The target was a cupin from Burkholderiales, with the sequence: MKGGGPIRHRPRPSLHPTGTDILHDVIDTDRDAFVAALAGEGFDEVVTVAREPDEALDVHAHPFEAKALILEGELTIRTGETEQHYRAGDIFHLRANEAHSERYGPAGVRYLVGRK

The starting design was a 63-residue minibinder: PPPPYYRYYYYTEITITKERGLYVVRIRIYRRDRGEERREEELGSITLYLNEAEFRLFLIFLI

Here is the predicted structure of the unmutated complex.
């Protein structure tokens, strides 16, 4: 289920920090630091992208460099004969005009990407 | 250098789902507070319904 309606209201268990809660806090901190680093590296355009579970995107390329932090879920990127698998906290980097395809894990993926 | 002076920053969230042969692209604009509360506020949204060709054109603006 997507996050609630127009106003995001995310219920949280108030009584038990879990490993998931701790990881989520680390990812939030990493996100803010990553956005700052992107700005310092000249990545002026920043977006967050979410894709559905088990979906894919056929091979394509674009004329900009992309650098991204995985926030949730999993992403597999194939470049040529090589596949790279990314999970929350991992960073991927694609060169301008680098042909690639994408596959998303059983929980989908959410990532924050800068491009230049 | 990334400025610590920004108490919050703005970002766009793009959610892409596929329904009945169409790509449903939801674009939401947020303001995120960097403070201890880490609050997020949705400032606006738009939903696009794209066929395959339109979606591939849209991808030029993502990654």
């Amino acid at each position: 289920m997507k996050g609630g309606g127009p106003i995001r209201h995310r219920p949280r268990p108030s009584l038990h920090p879990t490993g998931t809660d701790i990881l989520h806090d680390v990812i939030d901190t990493d996100r803010d630091a990553f956005v700052a680093a992107l700005a310092g590296e000249g990545f002026d355009e920043v977006v967050t992208v979410a894709r559905e579970p088990d979906e894919a995107l056929d091979v394509h390329a674009h004329p900009f460099e992309a650098k991204a932090l995985i926030l949730e879920g999993e992403l597999t990127i194939r470049t040529g004969e090589t596949e790279q698998h990314y999970r929350a906290g991992d960073i991927f980097h694609l060169r301008a005009n680098e042909a690639h395809s994408e596959r998303y894990g059983p929980a989908g993926v959410r990532y924050l990407v800068g491009r230049k | 250098p990334p400025p610590p002076y920004y108490r919050y920053y703005y970002y766009t969230e793009i959610t892409i789902t596929k329904e009945r042969g169409l790509y449903v692209v939801r674009i939401r604009i947020y303001r995120r507070d960097r403070g201890e509360e880490r609050r997020e506020e949705e400032l606006g949204s738009i939903t696009l319904y794209l066929n395959e060709a339109e979606f591939r054109l849209f991808l030029i603006f993502l990654i």

The site comprised a target strand running from V46 to R51, a helical face bearing D28, R31, D32 and V35, and a stretch from E52 to F64, with R110 and R115 nearby. All structures and binding outcomes described here were computed predictions, not measurements. Each variant was built on the best design so far, the incumbent, and compared with it. Substitutions always refer to the binder.

The first variant carried I60P in the binder's helix. The starting design could not be placed reliably on the target, so I60 had no assignable contacts. Modeling suggested that, upon I60P, the binder gained a great deal of affinity. It adopted a defined pose with P60 against target H62, and became the incumbent. Proline restricts the backbone and may have reshaped the helix end to suit this target loop.

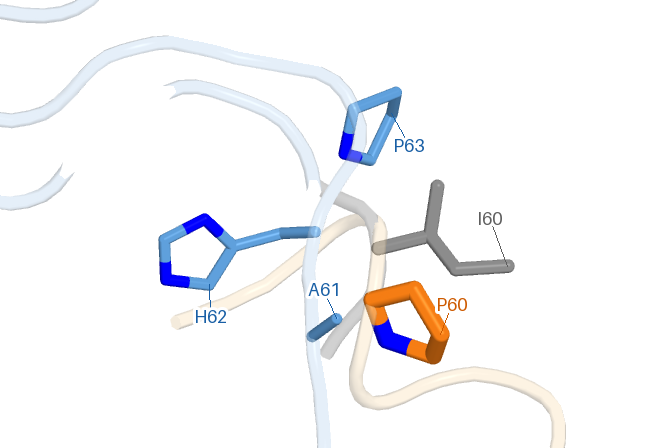
I60P beside target A61, H62 and P63, with the old side chain in gray, the new one in orange and target residues in blue. These views use one predicted model apiece and draw its polar contacts as dashes; the discussion ignores those that don't recur across predictions.

E13D+P60I shortened a first-strand glutamate that grazed target T48 and replaced the proline resting on target H62. With these substitutions, the predicted complex stayed about as strong, and the incumbent was kept. Binder D13 formed a hydrogen bond to target T48 and a salt bridge to target R110, while I60 made no stable contact. Because this variant was simply the starting design plus E13D, proline was not indispensable: better anchoring of the strand apparently offered another route to a comparable complex.

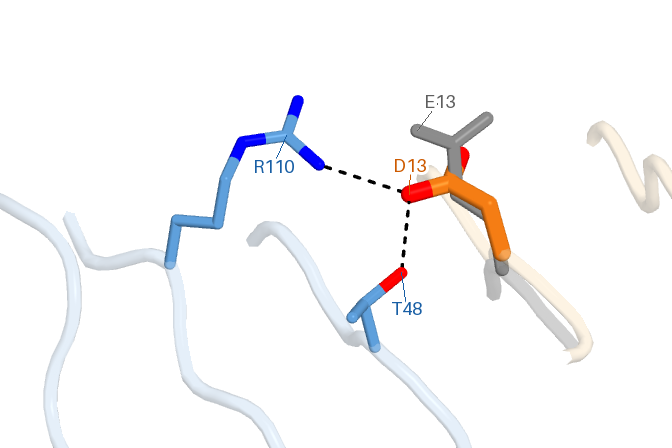
E13D with target T48 and R110.

Y9L+T12V altered the same strand. Binder Y9 had hydrogen-bonded to target R31 and D32 and lain against V35, while binder T12 had paired its backbone with target V46 and T48. If the binder took both substitutions, its complex was predicted to form far less readily. No reliable pose remained. Loss of the tyrosine's polar contacts was a plausible cause, although the substitutions were not separated.

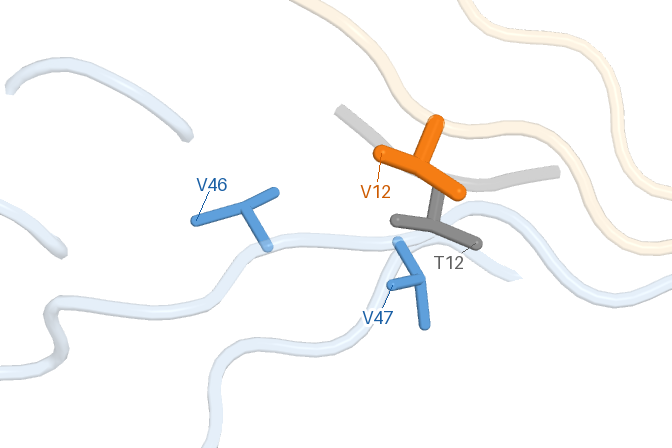
T12V with target V46 and V47.

P60H put histidine in place of the proline touching target H62. What this variant did to predicted binding was reduce it sharply. The binder again lacked a defined pose, suggesting that histidine, like isoleucine, could not stand in for proline while binder position 13 remained glutamate.

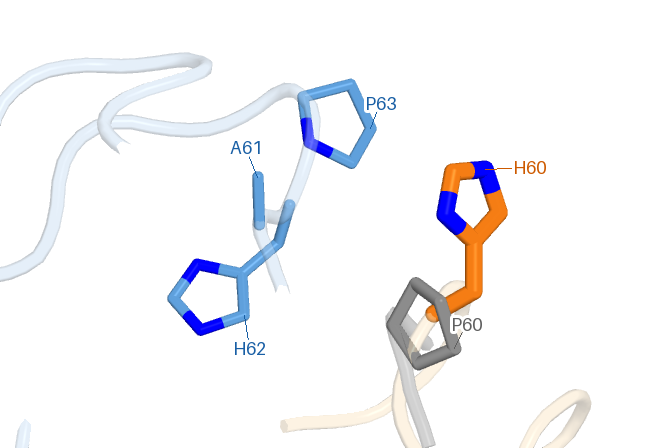
P60H with target A61, H62 and P63.

R56Q+I63V changed a helix arginine that brushed target L57 and D58, and the terminal isoleucine, which nestled against target V49, R51 and L57. The pair left modeled affinity essentially unchanged and was not adopted. Binder V63 kept the contact with target V49 and a backbone hydrogen bond to target H62, but no longer reached R51 or L57. The remaining contacts apparently sufficed.

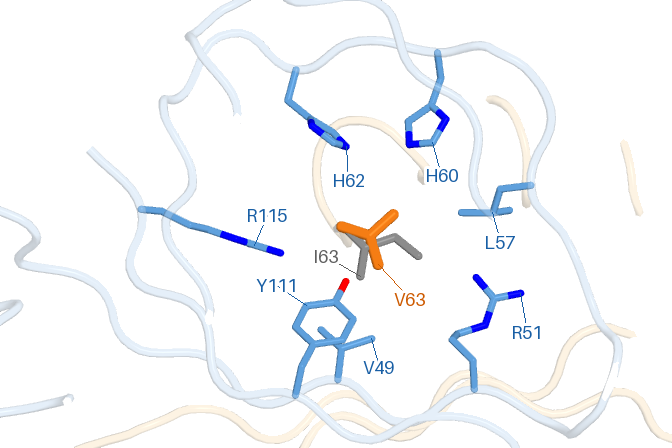
I63V with target V49, R51, L57 and H62 among its neighbors.

R56Q was then tested alone, removing the same arginine near target L57 and D58. Relative to the incumbent, it gave an equivalent predicted binder and was not retained. Q56 had no consistent target partner, suggesting that the arginine's glancing contacts had contributed little.

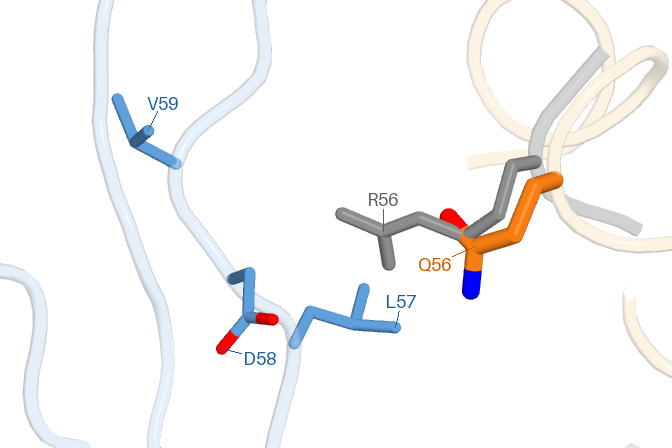
R56Q with target L57, D58 and V59.

Y9L+R38T replaced the tyrosine contacting target R31, D32 and V35, along with a loop arginine salt-bridged to target D28. Modeling indicated that the binder lost much of its affinity. It could no longer be placed with confidence. Both variants containing Y9L had now lost the pose, which implicated the tyrosine without isolating it.

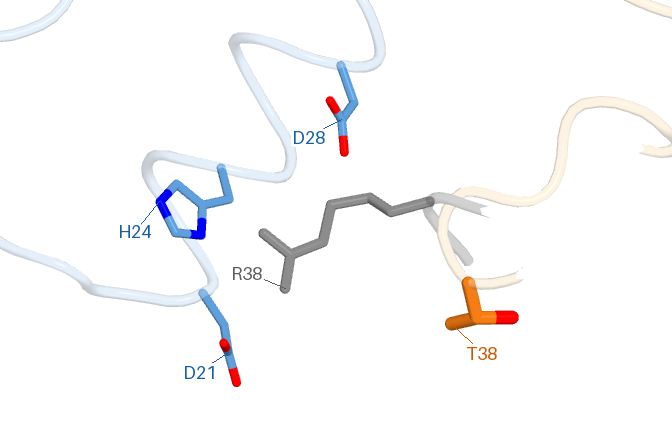
R38T, with the variant overlaid on the earlier design's pose, near target D21, H24 and D28.

E41T+L59V changed a third-strand glutamate with no stable target contact and a helix leucine lying against target L57 and H60. Owing to this pair, the predicted complex strengthened, and the variant became the incumbent. Binder T41 made no stable contact, V59 retained only target L57, and binder R38 lost its salt bridge to target D28. These contacts did not explain the gain, and neither substitution could be credited alone.

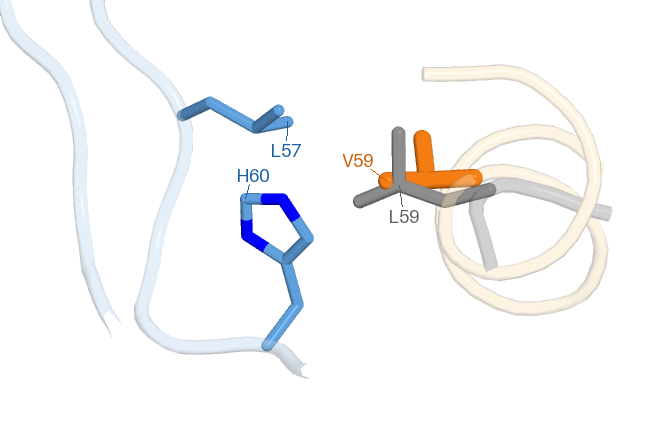
L59V with target L57 and H60.

K18R exchanged basic residues at a first-strand position that shared a backbone hydrogen bond with target E52. With arginine there, the complex was expected to form about as readily, so lysine was kept. The bond persisted, consistent with an interaction that depended little on the side chain.

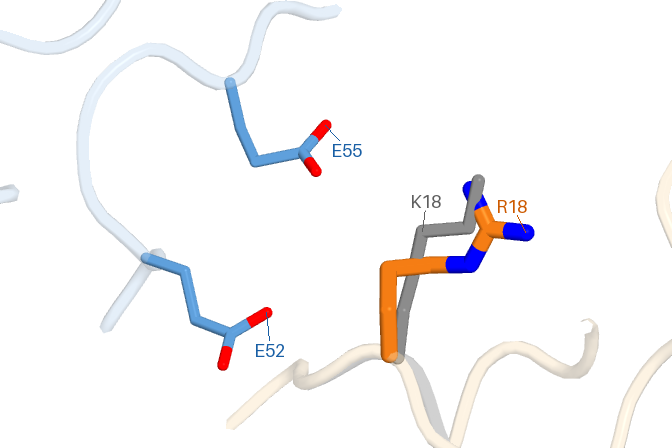
K18R with target E52 and E55.

I14N placed a polar amide where isoleucine had rested on target V47 and paired its backbone with target T48 and A50. Its effect on computed binding, relative to the incumbent, was a reduction. The backbone pairing survived, but the contact with target V47 disappeared and contacts at the binder's C-terminus rearranged. The paired strands probably benefited from nonpolar packing that asparagine could not supply.

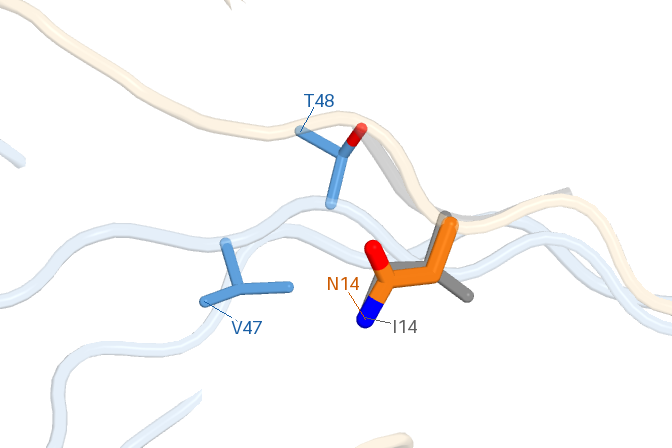
I14N with target V47 and T48.

Y9F removed only the hydroxyl from the tyrosine that, in this incumbent, hydrogen-bonded to target D32 and touched V35. Here the result was a large drop in predicted affinity. The ring still lay against target D32 and V35, but the hydrogen bond was gone, and binder Y11 lost its contacts with target V46 and T48. The hydroxyl likely helped position the strand, a reading that also fitted both Y9L variants.

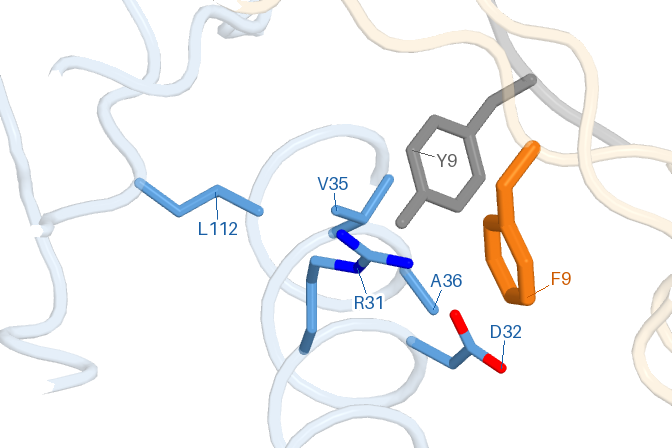
Y9F with target R31, D32, V35, A36 and L112.

P2L changed an N-terminal loop residue that had no lasting target contact. Compared with the incumbent, it made an equivalent binder in the model and was not adopted. Leucine found no partner either, presumably because the position lay outside the interface.

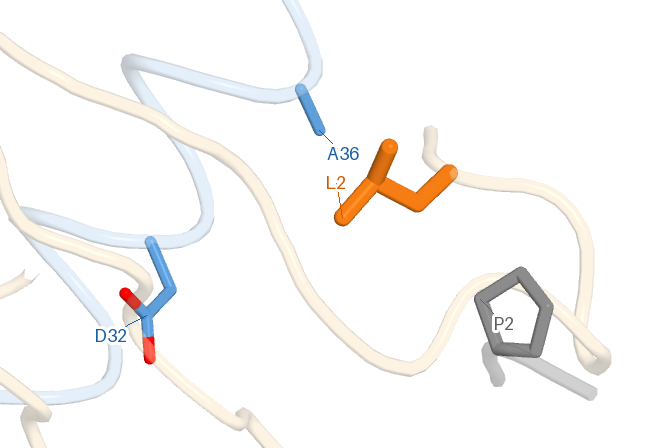
P2L, with the old binder overlaid on the new pose, near target D32 and A36.

R34M+E40W replaced a loop arginine touching target D32 and a third-strand glutamate salt-bridged to target R31. Modeling suggested that, upon these substitutions, the binder suffered a large loss of affinity. Binder M34 made no stable contact, and W40 only grazed target V26. The pose shifted, and binder Y9 lost its hydrogen bond to target D32. Hydrophobic residues probably suited this charged face poorly, although their individual effects were unresolved.

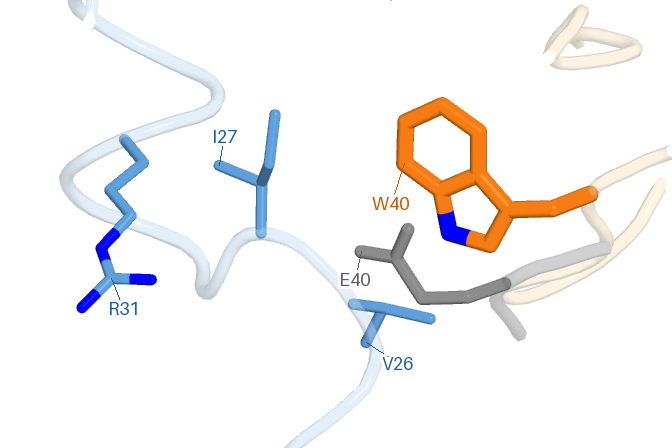
E40W with target V26, I27 and R31.

R32W replaced a second-strand arginine that formed a salt bridge with target D32 while sitting near the like charge of target R31. Owing to R32W, the modeled complex weakened greatly. Tryptophan lay against target R31, but the salt bridge was lost, as were the links from binder Y9 to target D32 and from binder E13 to target R110. Pairing with target D32 apparently mattered more than relieving repulsion between the arginines.

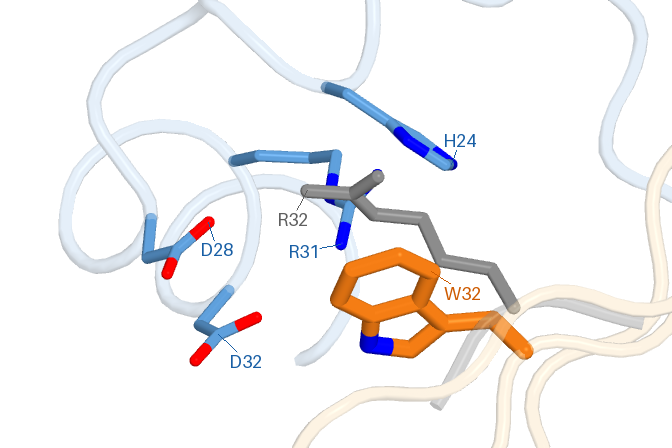
R32W with target H24, D28, R31 and D32.

Y5F removed the hydroxyl from a loop tyrosine resting on target A39. If the binder carried Y5F, its complex was predicted to form about as readily, and the incumbent stood. F5 had no consistent target contact, suggesting that this peripheral interaction was dispensable.

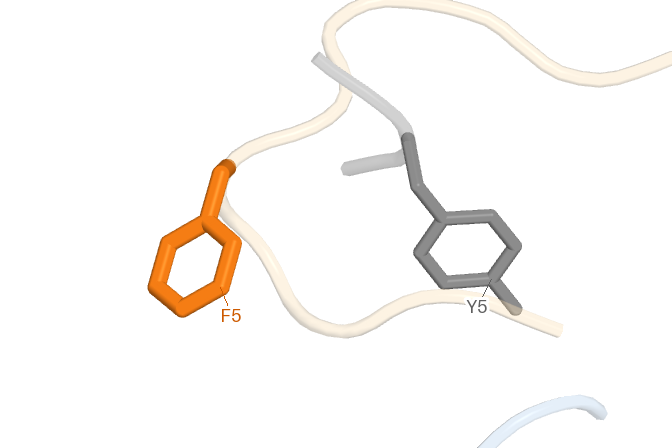
Y5F, with the old binder overlaid on the new pose and no target residue close enough to be drawn.

Y5S+E36P removed the ring touching target A39 and put proline at a loop position with no stable target contact. What this variant did to predicted binding was essentially nothing, and it was not adopted. Neither new residue engaged the target. Binder R38 gained a salt bridge to target D32 while binder E13 lost its bridge to target R110, changes that may have been minor or offsetting.

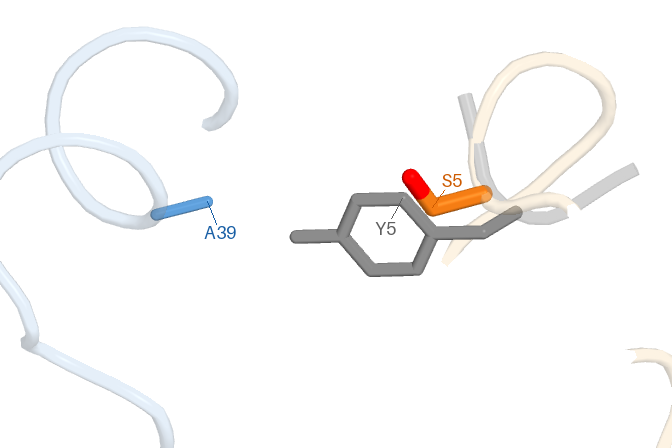
Y5S with target A39.

The best design overall carried E41T+L59V+I60P and was predicted to bind far better than the start, with a confidently modeled interface: PPPPYYRYYYYTEITITKERGLYVVRIRIYRRDRGEERRETELGSITLYLNEAEFRLFVPFLI

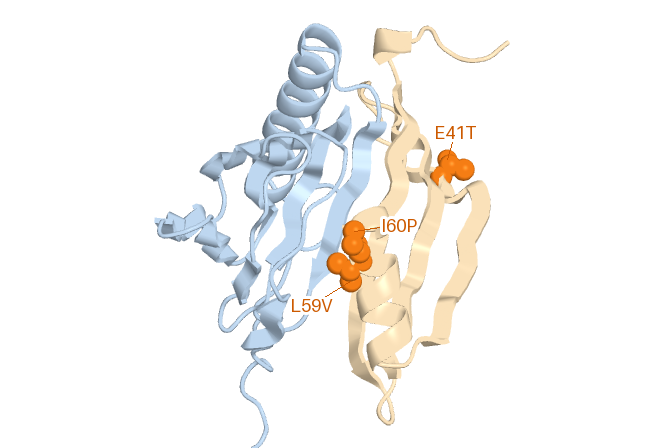
The final complex, with the target in pale blue, the binder in pale orange and side chains that differ from the start as orange spheres.

The predictions favored a binder strand that paired with target V46, T48 and A50 through the backbones of binder positions 12, 14 and 16, with a nonpolar side chain at 14 covering target V47. Against the target helix, they favored tyrosine at binder position 9 and arginine at 32, both engaging target D32. Keeping binder R34 and E40, the latter paired with target R31, was also favored, although these were tested only together.

Near target V49, L57 and H62, the predictions favored proline at binder position 60, with isoleucine comparable only alongside E13D. Valine at 59 was preferred in combination with threonine at 41, and either isoleucine or valine served at 63. Binder positions 2, 5, 18, 36 and 56 tolerated the substitutions tried. The predictions disfavored removing the hydroxyl at 9, placing a polar amide at 14 or histidine at 60, and exchanging the charged residues at 32, or at 34 and 40 together, for bulky hydrophobic ones.